User: The target is a 2Fe-2S iron-sulfur cluster-binding protein from Bacillaceae, possibly just one domain of it: MKKDASARKDSFPSAPIEKKKPQKRPMKSVRPDVKNQRIVLSQKGNKYYVQPEKGKVLLDAALKQSQDVDYKCRKGTCGKCAVTVESGKDWLMPPSEREQSRLKEQVNKGVRLACQAVTR
The starting design is an 88-residue minibinder: SNELYYLIRRIERYAKMRTRRALYYIMYYLKRIERLIERKKKYLYMIRYFYNDIREAIEKELPLERIYILVYDAIRWLRMKAEAILNQ

Predicted starting complex, target first:
Amino acid sequence: MKKDASARKDSFPSAPIEKKKPQKRPMKSVRPDVKNQRIVLSQKGNKYYVQPEKGKVLLDAALKQSQDVDYKCRKGTCGKCAVTVESGKDWLMPPSEREQSRLKEQVNKGVRLACQAVTR
Amino acid sequence: SNELYYLIRRIERYAKMRTRRALYYIMYYLKRIERLIERKKKYLYMIRYFYNDIREAIEKELPLERIYILVYDAIRWLRMKAEAILNQ
């Protein structure tokens, strides 16, 4: 006999977002490329913008794109490459074993190890 | 003992339906797993990670196919860790 009354359909409490964003029509809507598919990272008060490259380690993609995310060991042990993912987390595979071991609950605050995170 | 595997199987069955309504059952069973292991904190944060990841995807109305990619990420992790969770 289950005594848990969780059979009720309590869907997510969605905070109602009553946000009227001003609709300014761009005069020229030419968007050259893939900036819509970017990962925004923060580290030590700096922001970095990385376009995902499928299968690539996040740090490698960032450095290739001249986003100088800080790092040291590249092994997921020292923590110097820790970044907070401000947006675009869905471009990343779930935390790896090393990220889980090193970061634990910090993954729920959006923290990842750039040297271990892999883009999908 | 067998309750974790029962809950994982329920999630898998609903995931095969690939519907938006099935997502709510999947979230319910993920919450049941969180409650089941709430005193075994070594893996608790990852259950919460997957729950929140899928919840956010639902709230942002991502395409259903993308949401189910996240669901199967969770299933794969659960299957990989089930024995470790039980033996903790």
Where do they meet?

Reply: The binder's third and fourth helices lie against a target surface that includes charged K89, D90, E97 and R120, the prolines P94 and P95, and the stretch from Q100 to N108. Every structure and binding change here comes from computation, and none is measured. Each round compares a binder mutation with the template, the best design so far.

User: Is the binder weaker or stronger with E83Y?

Reply: Neither, by prediction. Position 83 in helix 4 has no lasting target contact as glutamate or tyrosine. The pose shifts, but the template stays.

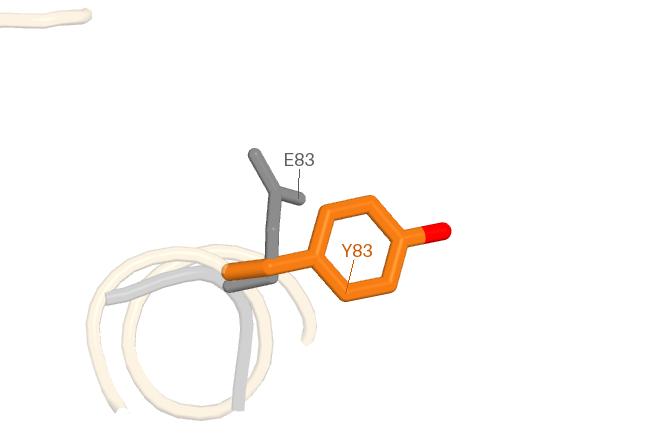
E83Y, with no target residue near enough to draw; close-ups show old side chains in gray, new ones in orange and target residues in blue. The close-ups each come from a single predicted structure, whose polar contacts are dashed; the description keeps to bonds found in a majority of the models.

User: Would you tag R18E better, worse or a tie?

Reply: A predicted tie. This loop residue makes no steady contact with either charge. The binder moves and its I58 meets target I17, but the mutation is not kept.

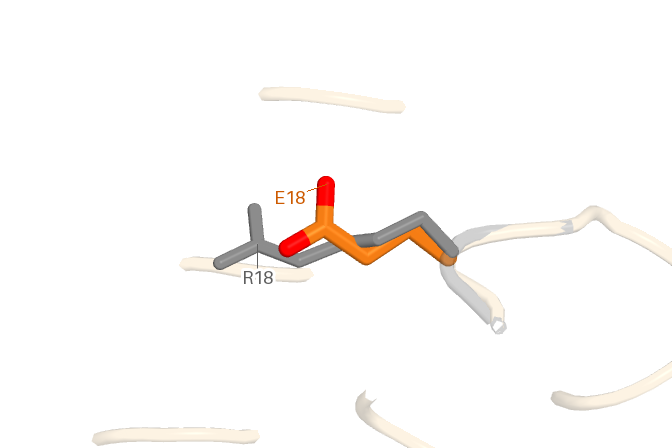
R18E, with no target residue within drawing range.

User: What's F50S likely to do to binding?

Reply: Likely diminish it sharply. F50 in helix 3 rests on target P94, and with serine no reliable complex is predicted. A small polar side chain probably cannot replace an aromatic ring against proline's nonpolar surface.

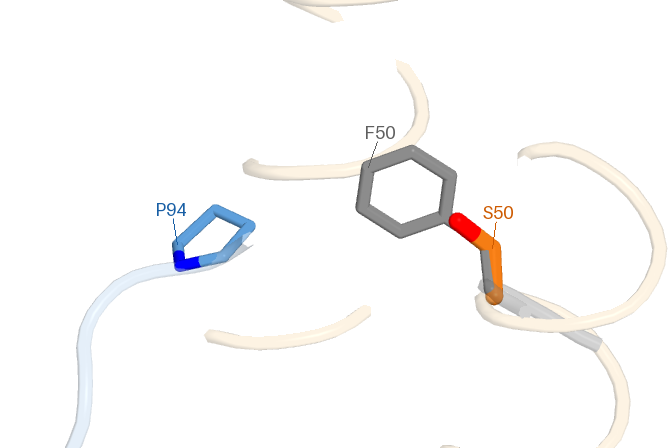
F50S beside target P94, overlaid on the template's pose.

User: Weaker or stronger with Y49K?

Reply: Much weaker, as modelled. Y49 in helix 3 lies against target P95 and V107, and its backbone hydrogen-bonds to N108. Lysine leaves the pose uncertain, perhaps because a flexible, charged chain covers that nonpolar patch poorly.

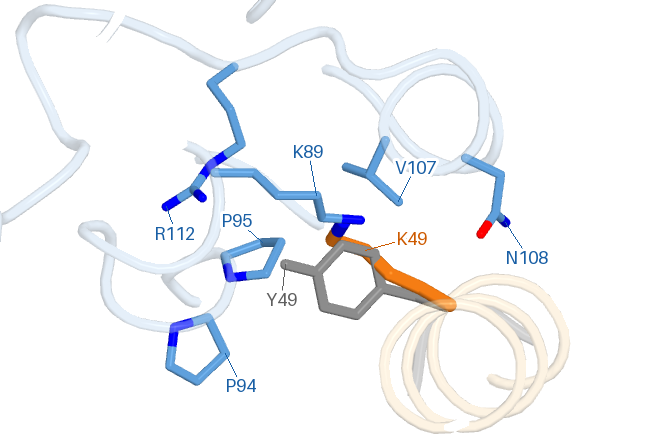
Y49K on the template's pose, near target P95, V107 and N108.

User: Better, worse or tie for D73F?

Reply: Far worse in the prediction. D73 in helix 4 touches target P94 and forms a salt bridge with R120. The variant has no dependable pose. Phenylalanine removes the charge pair and adds bulk, and either could be responsible.

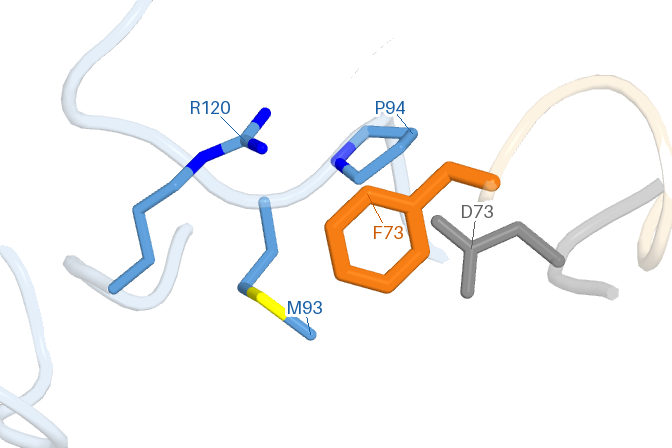
D73F with target M93, P94 and R120.

User: What should Y49R do?

Reply: Likely weaken binding greatly. As with lysine, no convincing complex emerges. Arginine has a flat tip, but it is charged and apparently no substitute for tyrosine over target P95 and V107.

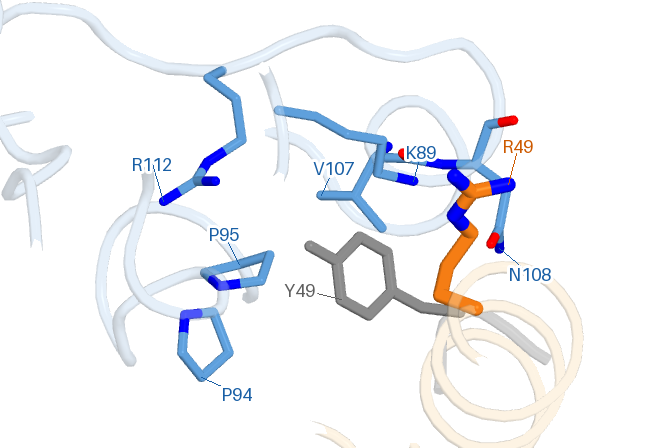
Y49R near target P95, V107 and N108, placed on the template's pose.

User: And Y49I, weaker or stronger?

Reply: Predicted to be much weaker, again without a trustworthy pose. Isoleucine is nonpolar, so added charge cannot explain all three losses. The patch at target P95 and V107 seems to need tyrosine's reach and aromatic shape.

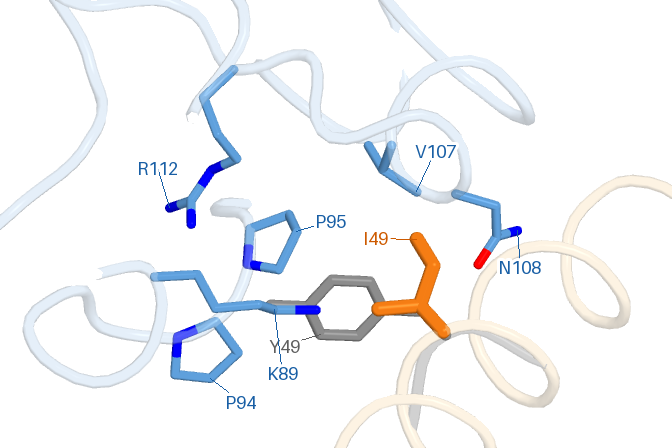
Y49I superimposed on the template's pose, with target P95, V107 and N108.

User: Which tag fits I58M?

Reply: A computed tie. Neither side chain at this helix 3 position holds a target contact. The pose changes somewhat, and the template still matches the starting design.

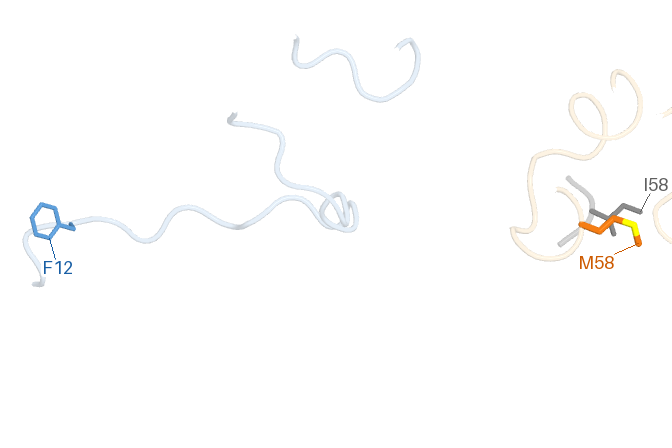
I58M and target F12.

User: What's the likely effect of R66H?

Reply: It likely enhances binding, and becomes the template. R66 in helix 4 forms a salt bridge with target D90, which histidine only grazes. The pose shifts, bringing binder D53 near the equally negative D90. Both changes look unfavorable, so the contacts don't explain the gain.

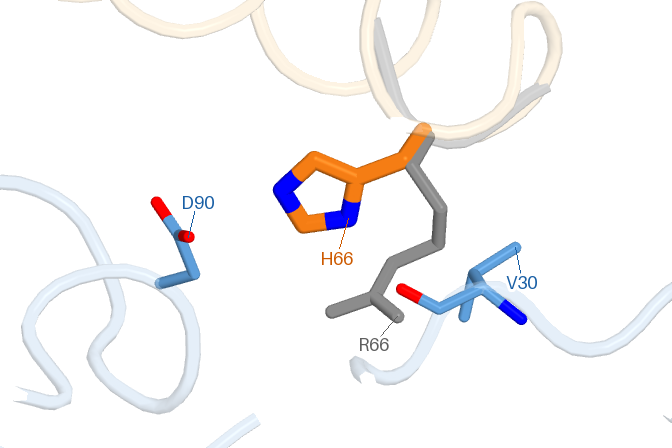
R66H with target V30 and D90, the old binder overlaid on the new pose.

User: Does Y45K make the new template weaker or stronger?

Reply: Far weaker, the prediction says. Y45 in helix 3 lies across target K104, E105 and V107, hydrogen-bonds to the backbone of Q100, and bonds to N108 through its own backbone. Lysine gives no credible pose, plausibly because it lacks the ring's broad packing surface.

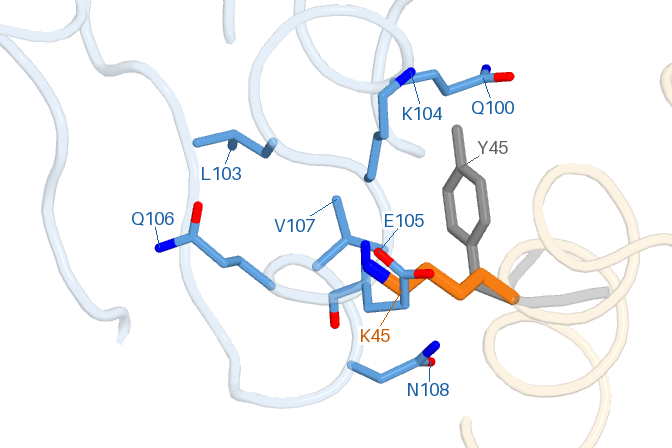
Y45K on the template's pose, along target Q100 to N108.

User: Better, worse or tie for Y29F?

Reply: A tie is expected. Position 29 in helix 2 has no stable target contact with or without the hydroxyl. The binder shifts, and Y29 stays.

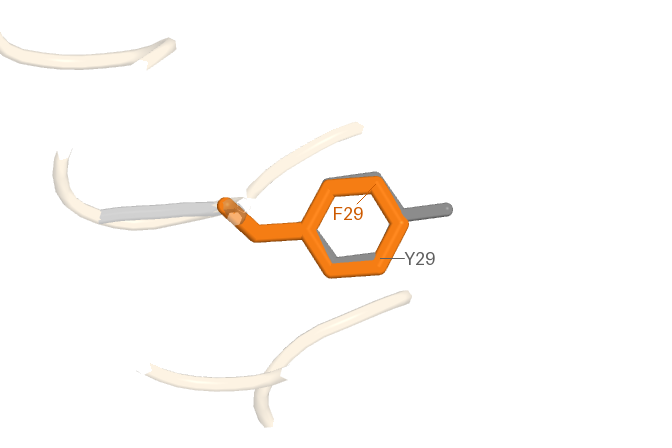
Y29F, with no target residue close enough to show.

User: What's Y24K likely to do?

Reply: Likely nothing, though the pose moves. Neither residue at this helix 2 position engages the target steadily, which may be why the swap is tolerated here, unlike at 45 and 49. It is not carried forward.

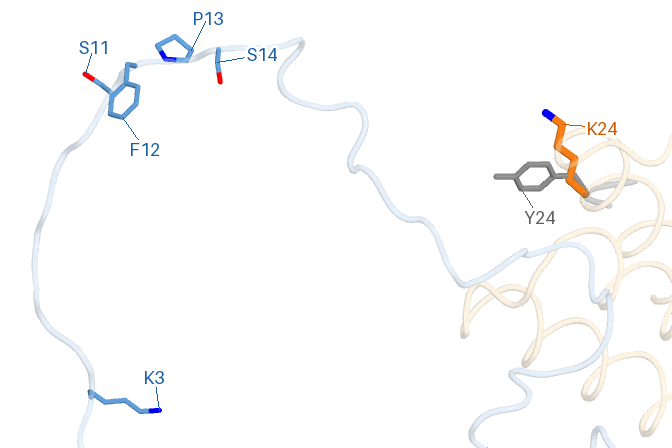
Y24K with target K3 and S11 to S14.

User: Weaker or stronger with D53S?

Reply: Stronger by prediction, so it joins R66H in the template. D53 in helix 3 pairs with target K89 but sits close to negative D90. Serine hydrogen-bonds to K89 and probably relieves that repulsion. In the shifted pose, binder Y49 reaches K89, L62 touches D90 and H66 hydrogen-bonds to D90, while W77 loses its hydrogen bond to target Q100.

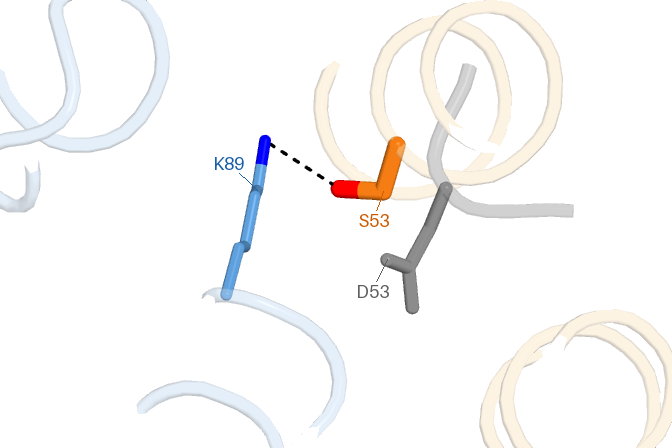
D53S beside target K89.

User: How would you tag E61F?

Reply: Better, as computed, and it enters the template. E61, in the loop between helices 3 and 4, only brushes target A15, and phenylalanine has no steady partner, so any benefit seems indirect. The binder resettles: R48 contacts target N108, while N52 and K60 hydrogen-bond to the backbones of target N108 and E86. Binder Y45 gives up its contacts with Q100 and V107.

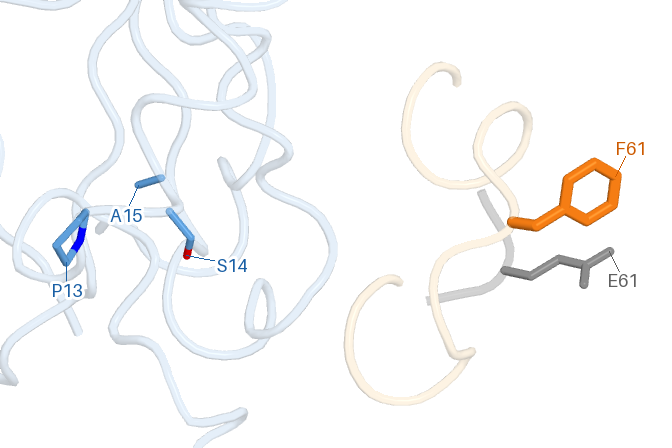
E61F with target P13, S14 and A15.

User: What would N52A do to binding?

Reply: Likely nothing. Alanine at this helix 3 position drops the hydrogen bond to target N108's backbone and hardly reaches that residue. Binder S53 also loses its bond to K89. Neither bond appears essential, and the template is unchanged.

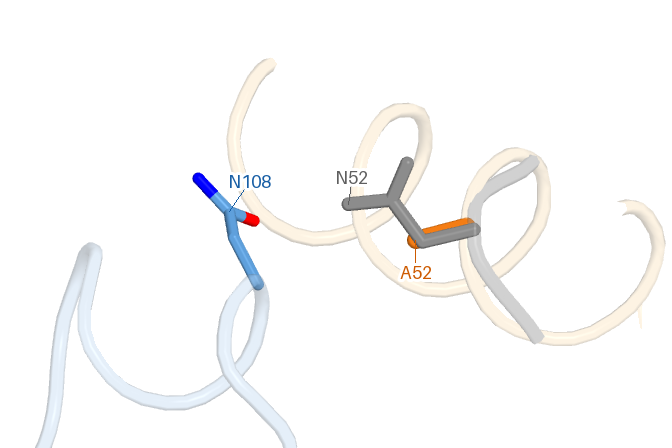
N52A next to target N108.

User: Is the binder weaker or stronger with R76T?

Reply: Neither, in the model. R76 in helix 4 sits near target R120, another positive charge, and threonine makes no lasting contact. Any repulsion there is probably mild, so R76 stays.

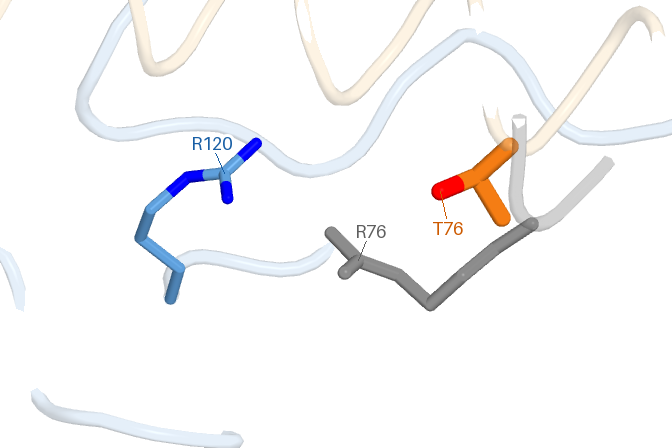
R76T near target R120.

User: Better, worse or tie for L70K?

Reply: Predicted far worse. L70 in helix 4 nestles against target K89 and D90. Lysine forms a salt bridge with D90, but the pose shifts. Binder Y45 and Y49 gain backbone hydrogen bonds to target N108, and Y49 meets P94, while R48 and N52 lose N108 and S53 loses K89. The charge pair apparently cannot repay the lost leucine packing, especially with positive K89 alongside.

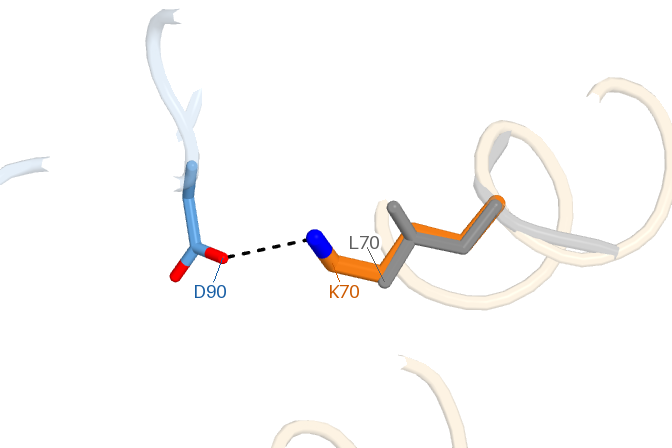
L70K and target D90, with the old binder superimposed on the new pose.

User: What's K60H likely to do?

Reply: Likely nothing. K60 in helix 3 hydrogen-bonds to the backbone of target E86, while histidine holds no contact. That bond seems dispensable, and the template stays.

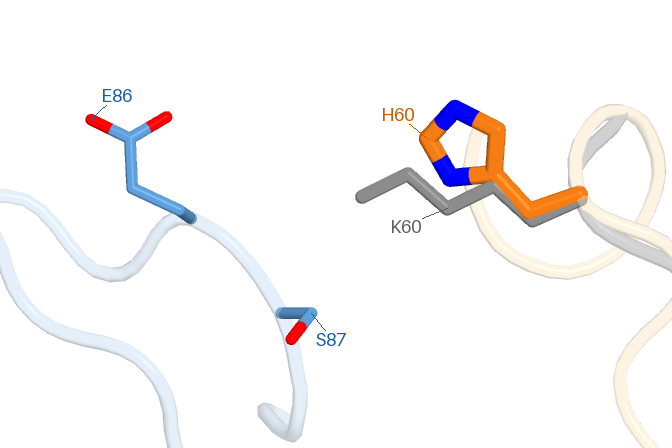
K60H with target E86 and S87.

User: Which design is best overall?

Reply: The one carrying R66H, D53S and E61F, predicted to bind far better than the start, with a confidently modelled interface: SNELYYLIRRIERYAKMRTRRALYYIMYYLKRIERLIERKKKYLYMIRYFYNSIREAIEKFLPLEHIYILVYDAIRWLRMKAEAILNQ

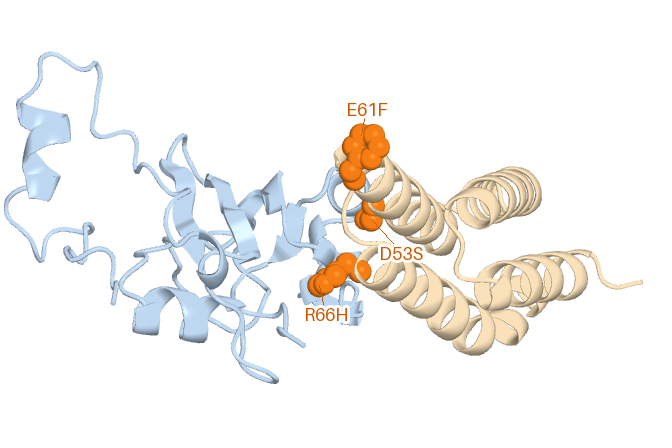
The final complex, with the target pale blue, the binder pale orange and the mutated side chains as orange spheres.

User: What does this target want from a binder?

Reply: The predictions favor aromatic side chains along helix 3: binder Y45 against target K104 and E105, Y49 over P95 and V107, and F50 on P94. In helix 4, they favor acidic D73 opposite target R120 and nonpolar L70 against K89 and D90. Around that charged pair, they prefer a small neutral serine at binder position 53 and histidine at 66, even at the cost of salt bridges. Phenylalanine at 61 is favored too, without a direct contact to explain it.

They argue against lysine at binder positions 45, 49 or 70, arginine or isoleucine at 49, serine at 50 and phenylalanine at 73. The hydrogen bonds from N52 and K60 look optional, and a new salt bridge appears a poor trade for established packing.